# Mutating a minibinder against the transcription repressor NadR

The target is the transcription repressor NadR from Dialister.

Target sequence: MDNTRRRAYIKEKLQQADHRLRGMDLAKECGVSRQVIVGDMALLRAEGMDIISTPRGYYLKKEKKACLRILVCRHDREATGKELTAIVRAGGIIHDVRVEHEIYGELHGQLEIKSEEDAVSFVRAMQDRGSPLLSDISGGIHTHLVETKTEEEMAQVIHALREIGVLYE

Starting binder sequence: SKKEELLEEIALLIREIQEKIKDPFDPDYHVVVWIGLAAFAGGASEEELEWGVKELKKILEKVNNQ

All structures and outcomes here are computed predictions, plausible but untested by experiment.

## Step 1: Ala38Thr and Glu55Gln

Ala38Thr in the binder's second helix and Glu55Gln in its third give a poorer predicted binder than the starting design, which remains the current lead. Ala38 grazes the target's Leu134 and Ile137, and threonine grazes only Ile137. Gln55 gives up the glutamate's salt bridge to target Arg129, while binder Trp51 trades target Leu134 for Pro132. The lost charge pair is a plausible cause, but neither mutation is tested alone.

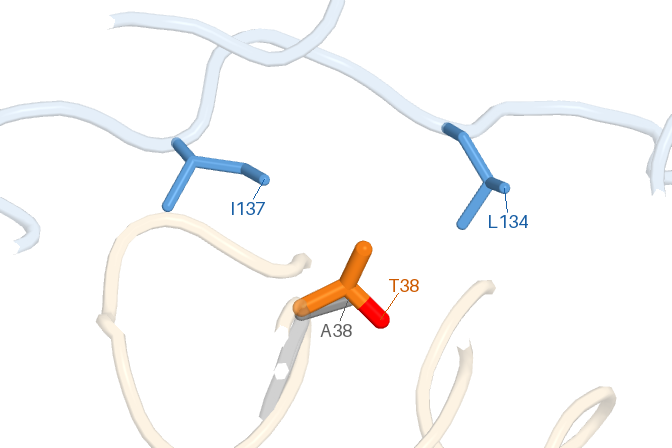
Ala38Thr beside target Leu134 and Ile137, with the old side chain in gray, the new one in orange and target residues in blue. In every panel, a dashed line is a polar contact in that particular model; only those that persist from model to model count as bonds in the text.

## Step 2: Gly52Asp

Gly52Asp, in the third helix, makes a far poorer predicted binder and is dropped. The glycine lies just within reach of target Leu134, and the variant cannot be placed reliably on NadR. There is probably little room for a side chain here, least of all a charged one beside a leucine.

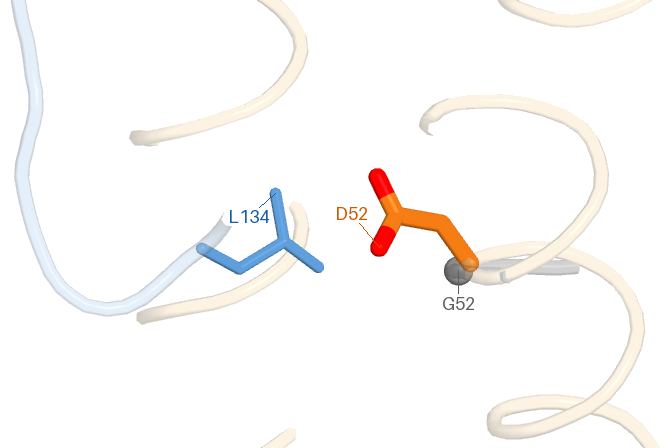
Gly52Asp near target Leu134, with the variant laid onto the earlier design's pose.

## Step 3: Phe40His

With Phe40His in the second helix, predicted binding is about the same, and the current lead keeps phenylalanine. Phe40 lies against the target's Val99, His101, Tyr104 and Leu107, whereas histidine holds only His101. The pose shifts: binder Glu4, Leu7 and Glu8 leave target Tyr104, binder Ile14 reaches it, and binder Ala11 and Leu12 meet target Ile103. These new contacts may offset what the smaller, more polar ring loses.

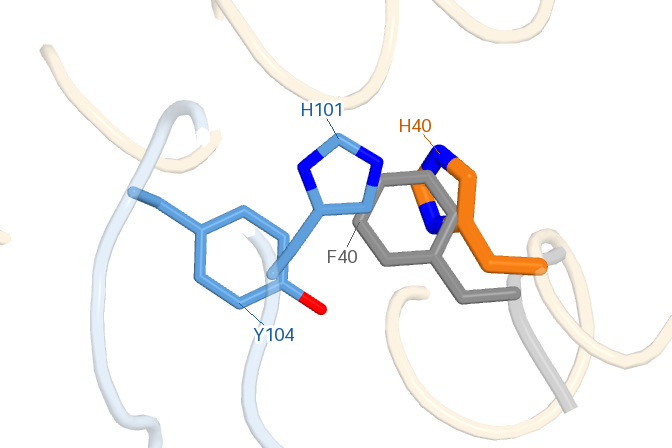
Phe40His with target His101 and Tyr104, the old binder laid onto the new pose.

## Step 4: Arg15Thr and Val33Phe

Pairing Arg15Thr with Val33Phe yields a much poorer predicted binder, so neither is kept. In the current lead, Arg15 on the first helix hydrogen-bonds to the backbone of target Tyr104, and Val33 on the second rests against target Gly109. The variant has no dependable pose to inspect. A phenyl ring may be too large so close to the target's strand, though losing the hydrogen bond could also matter.

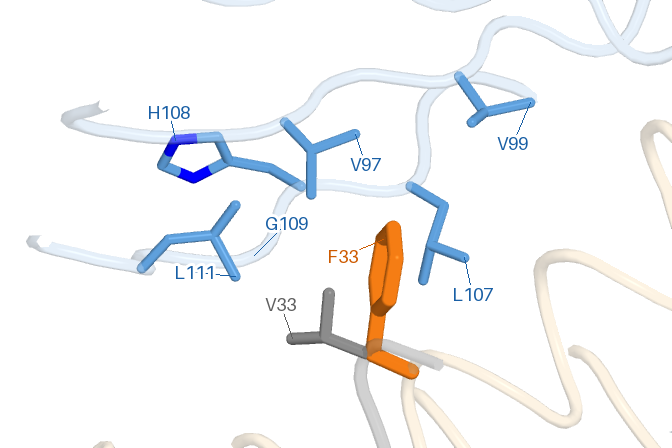
Val33Phe among target Val97, Val99, Leu107, His108, Gly109 and Leu111.

## Step 5: Leu37Met

Leu37Met leaves predicted binding essentially unchanged and is not adopted. From the second helix, Leu37 reaches the target's Val97, Val99, Ile137 and His142, while methionine keeps only Val97. The thinner contacts do not explain the even result, although both side chains are hydrophobic and similar in size.

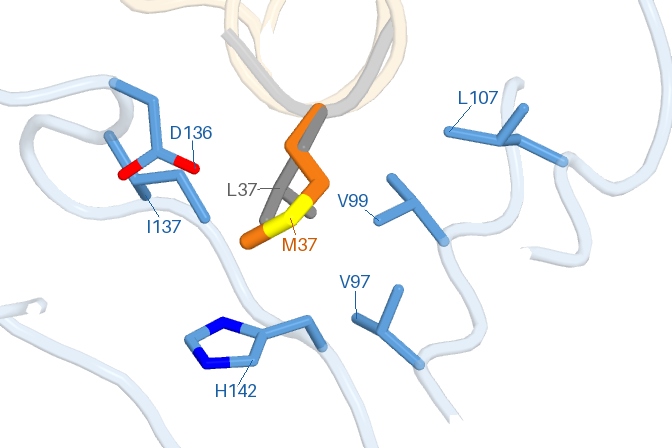
Leu37Met with target residues including Val97, Val99, Ile137 and His142.

## Step 6: Asp28Tyr

The design becomes a far poorer predicted binder with Asp28Tyr, which is discarded. Asp28, early in the second helix, forms a salt bridge with target Arg129, and with tyrosine no convincing complex emerges. A bulky, neutral ring presumably makes a poor substitute for the arginine's small polar partner.

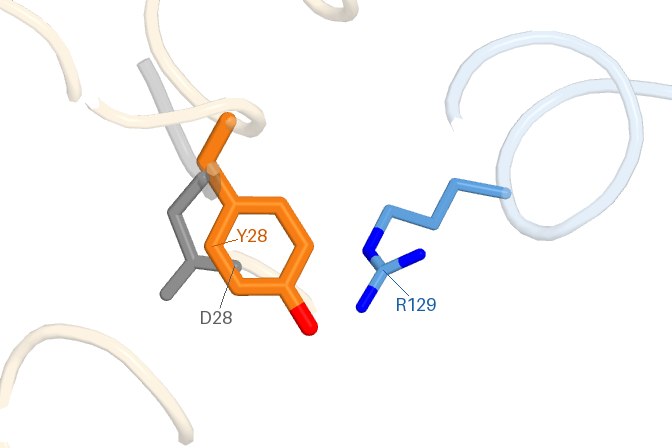
Asp28Tyr next to target Arg129.

## Step 7: Phe40Trp and Glu48Asp

Together, Phe40Trp and Glu48Asp produce a poorer predicted binder, and the current lead stands. Trp40 retains the phenylalanine's partners and adds target Glu100 and a hydrogen bond to the backbone of target Gly105, although binder Ala41 no longer sits against target Gly140. On the third helix, the shorter Asp48 loses the salt bridge to target Arg77 and exchanges target Leu134 for Pro132. Either mutation could be responsible; the tryptophan's extra contacts do not carry the pair.

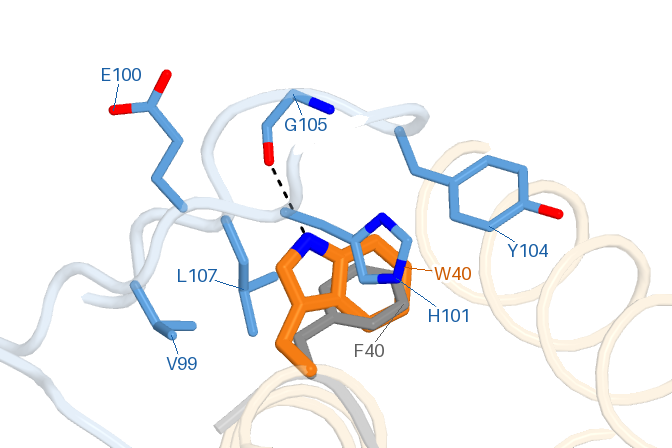
Phe40Trp amid target Val99, Glu100, His101, Tyr104, Gly105 and Leu107.

## Step 8: Ile35Val and Phe40His

Ile35Val combined with Phe40His is a far poorer predicted binder and goes no further. Ile35, in the second helix, only brushes target Leu134, yet the variant's placement becomes uncertain. Since Phe40His alone is neutral, the fault seems to lie with Val35 or with the combination. So light a contact does not explain so large a loss.

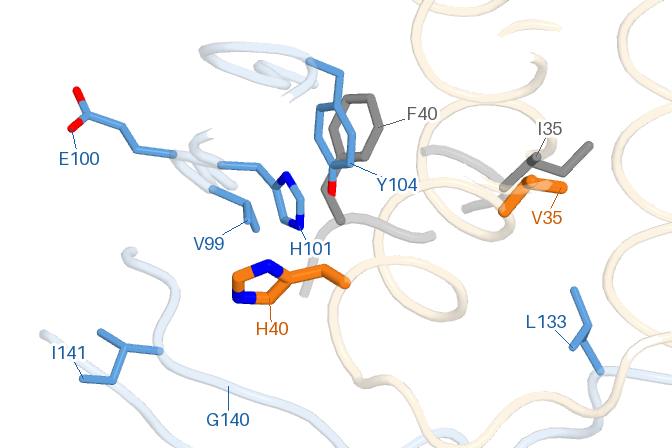
Phe40His and Ile35Val with target residues including Val99, His101, Tyr104 and Leu133.

## Step 9: Ile59Tyr

Ile59Tyr, late in the third helix, gives a poorer predicted binder and is set aside. Isoleucine skims target Arg129, while tyrosine finds no lasting partner on NadR. Farther off, binder Tyr29 loses its hold on target Gln110, hydrogen bond included, and binder Glu48 leaves target Leu134. The larger ring may disturb how the helices sit on the target.

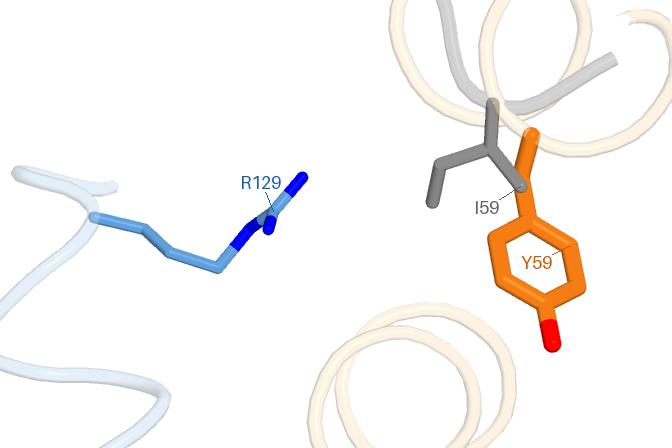
Ile59Tyr near target Arg129.

## Step 10: Gly36Met and Lys58Arg

Gly36Met and Lys58Arg make a better predicted binder, which becomes the current lead. Gly36, in the second helix, hardly reaches target Leu107, whereas methionine extends along both Leu107 and His108 on the target's strand. Neither lysine nor arginine at binder position 58 makes a stable target contact here. A flexible hydrophobic side chain filling unused space is the likelier explanation, but the mutations are not separated.

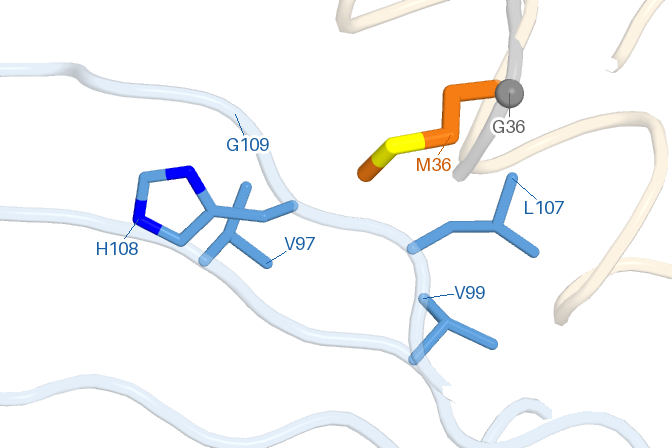
Gly36Met facing target Val97, Val99, Leu107, His108 and Gly109.

## Step 11: Phe25His

A better predicted binder comes from Phe25His, in the loop between the first two helices, and it is carried forward. Both rings lie against the target's Glu112 and Asp118, but histidine also hydrogen-bonds to the Glu112 backbone. A polar ring probably suits this acidic patch better than a purely hydrophobic one. The gain comes even though binder Arg58 now sits near the like charge of target Arg129.

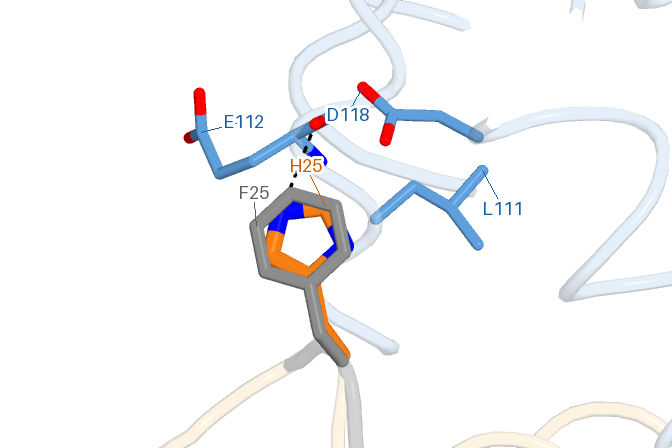
Phe25His beside target Leu111, Glu112 and Asp118.

## Step 12: Met36Phe and Leu37Tyr

With Met36Phe and Leu37Tyr, the design is a much poorer predicted binder than the current lead, and both are rejected. Phe36 leaves target His108 and spreads over Val97, Arg98, Val99 and Leu107. Binder Leu37 by now only grazes target Val97 and Val99; tyrosine meets the target's Thr80, Val97, Phe122 and His142 and hydrogen-bonds to His144. These richer contacts do not account for the loss. Adjacent rings may crowd the interface, as binder Ala41 parts from target Val99.

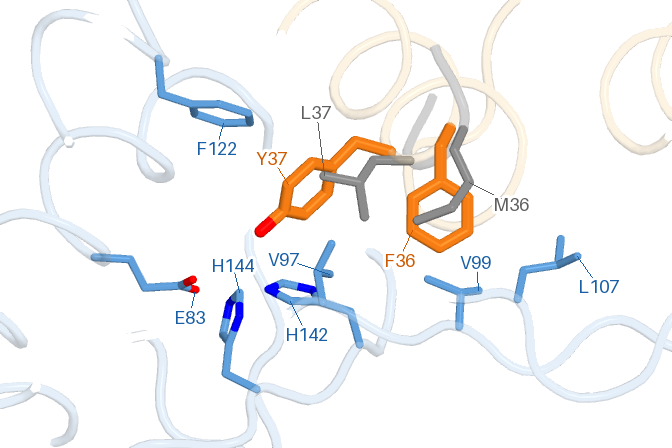
Met36Phe and Leu37Tyr with target residues including Val97, Val99, Leu107, Phe122, His142 and His144.

## Step 13: His30Gln and Ala38Gly

His30Gln and Ala38Gly, both in the second helix, yield a better predicted binder that takes over as the current lead. Gln30 lies against target Phe122 and Ala125 just as histidine does. Gly38 loosens the alanine's contact with target Ile137, and binder His25 sits less closely on target Glu112 while keeping its hydrogen bond. The contacts offer no clear reason for the gain, and neither mutation can be credited alone.

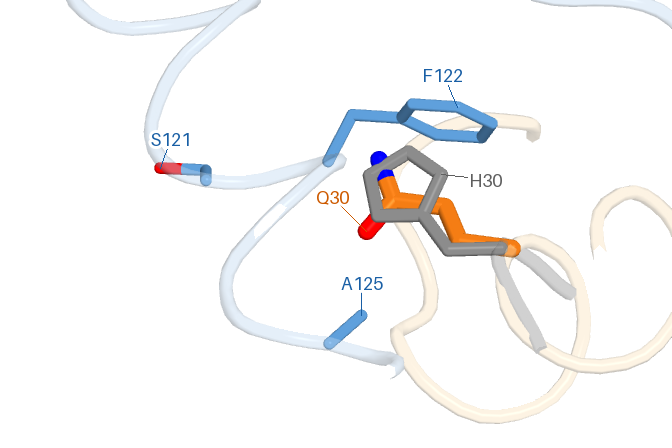
His30Gln against target Ser121, Phe122 and Ala125.

## Step 14: Asp28Leu and Phe40Gln

Introducing Asp28Leu and Phe40Gln results in a poorer predicted binder, so the current lead is retained. Leucine cannot form the salt bridge and merely brushes target Arg129. Gln40 touches target Val99 in place of His101, Tyr104 and Leu107. The binder's first helix gains contacts, including a hydrogen bond from Arg15 to the backbone of target Tyr104, but these apparently do not make up for the losses.

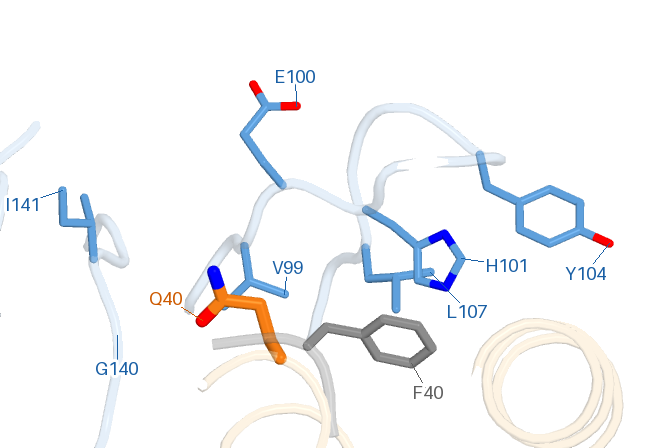
Phe40Gln with target residues including Val99, His101, Tyr104 and Leu107.

## Step 15: Glu8Arg and Val53Ile

Glu8Arg with Val53Ile is neither a better nor a poorer predicted binder, and the pair is not kept. On the first helix, Glu8 leans on target Tyr104, while Arg8 engages it through a backbone hydrogen bond. Binder position 53 has no persistent target contact with either side chain. Charge at position 8 seems to matter little.

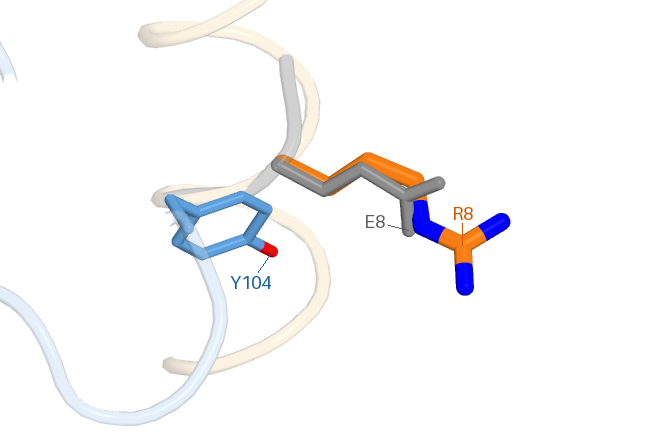
Glu8Arg next to target Tyr104.

## Step 16: Asp28Asn

Predicted binding holds about level with Asp28Asn, and the current lead keeps aspartate. The salt bridge to target Arg129 becomes a hydrogen bond, and binder Trp34 loses touch with target Arg77. Set beside the tyrosine and leucine variants, this suggests that position 28 needs a compact polar partner for Arg129 more than a negative charge.

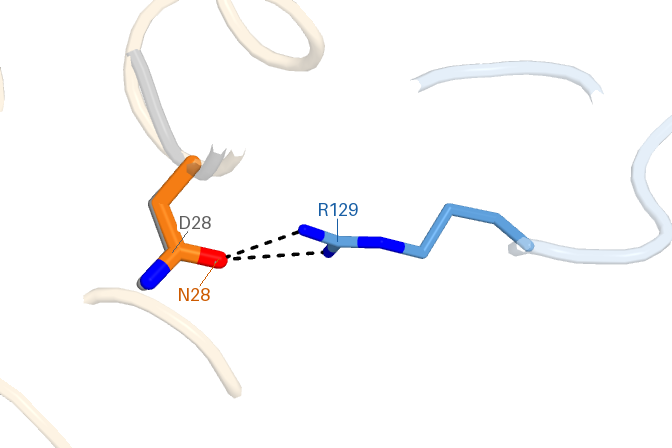
Asp28Asn beside target Arg129.

## Step 17: Leu7Met

Leu7Met, in the first helix, makes a comparable predicted binder and is not taken up. Leucine scarcely reaches target Tyr104, whereas methionine settles against both His101 and Tyr104. Elsewhere, binder His25 closes in on target Glu112 and binder Trp34 leaves target Arg77. Extra contact with this target loop appears to buy little.

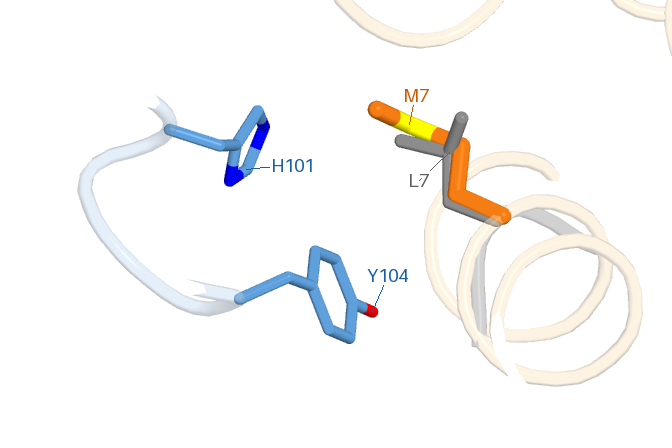
Leu7Met with target His101 and Tyr104.

## Step 18: His25Asn and Met36Ile

His25Asn and Met36Ile leave the design a poorer predicted binder, and both are dropped. Asn25 loses the hydrogen bond to the backbone of target Glu112 and the contact with target Asp118. The branched Ile36 meets target Val99 instead of Leu107 and His108. Each shorter side chain may lack the necessary reach, though their shares of the loss are unknown.

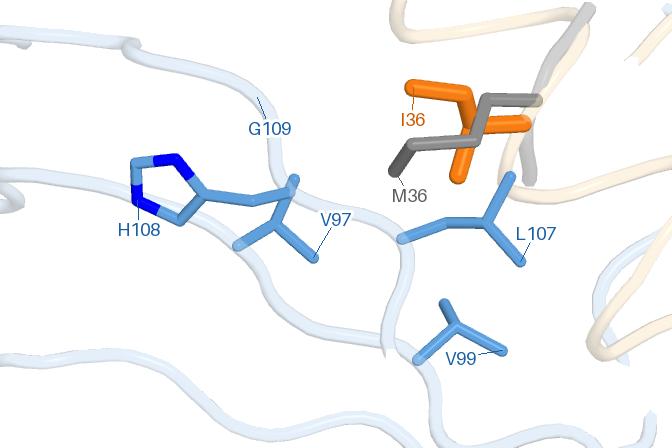
Met36Ile facing target Val97, Val99, Leu107, His108 and Gly109.

## The final design

The best design is the one from step 13, a far better predicted binder than the start, with a confidently modelled interface. It carries Phe25His, His30Gln, Gly36Met, Ala38Gly and Lys58Arg.

Final binder sequence: SKKEELLEEIALLIREIQEKIKDPHDPDYQVVVWIMLGAFAGGASEEELEWGVKELKRILEKVNNQ

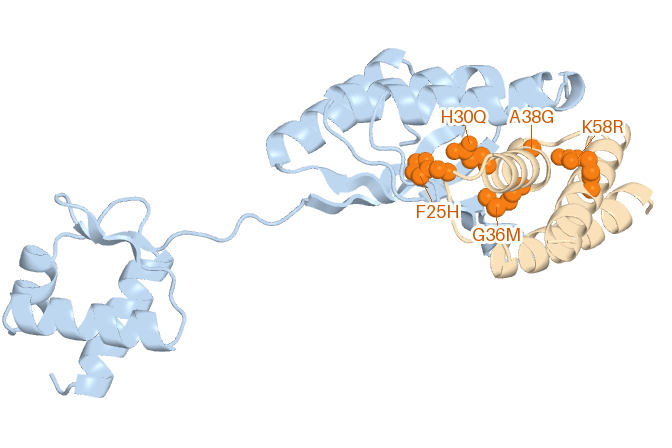
The final complex, with the target in pale blue, the binder in pale orange and the side chains that differ from the start as orange spheres.

## What NadR wants from a binder

The predictions favor a hydrophobic centre with polar partners around it. Binder Trp34 lies against the target's Phe122, Val123 and Met126, and binder Trp51 against its Met126, Arg129 and Leu134. Binder Gln18 and Tyr29 hydrogen-bond to the target backbone at His108 and Gln110. None of these binder residues is mutated, so their importance is inferred from the structure.

Along the target's strands and adjoining loop, the favored binder has a long, flexible methionine at 36, a modest valine at 33, leucine or methionine at 37, and phenylalanine at 40, where histidine is tolerated on its own. At the polar margins, the predictions favor histidine at binder position 25, facing target Glu112 and Asp118, and aspartate or asparagine at 28, facing target Arg129 alongside binder Glu55. The binder's Gln30 and Gly38 are supported only as a pair, as are Met36 and Arg58.

The clearest things to avoid in the binder are aspartate at 52 and tyrosine at 28 or 59. Paired mutations also cast doubt on aromatic rings at 33, 36 and 37, and on shortening Ile35. Added contacts alone are no assurance of a better predicted binder.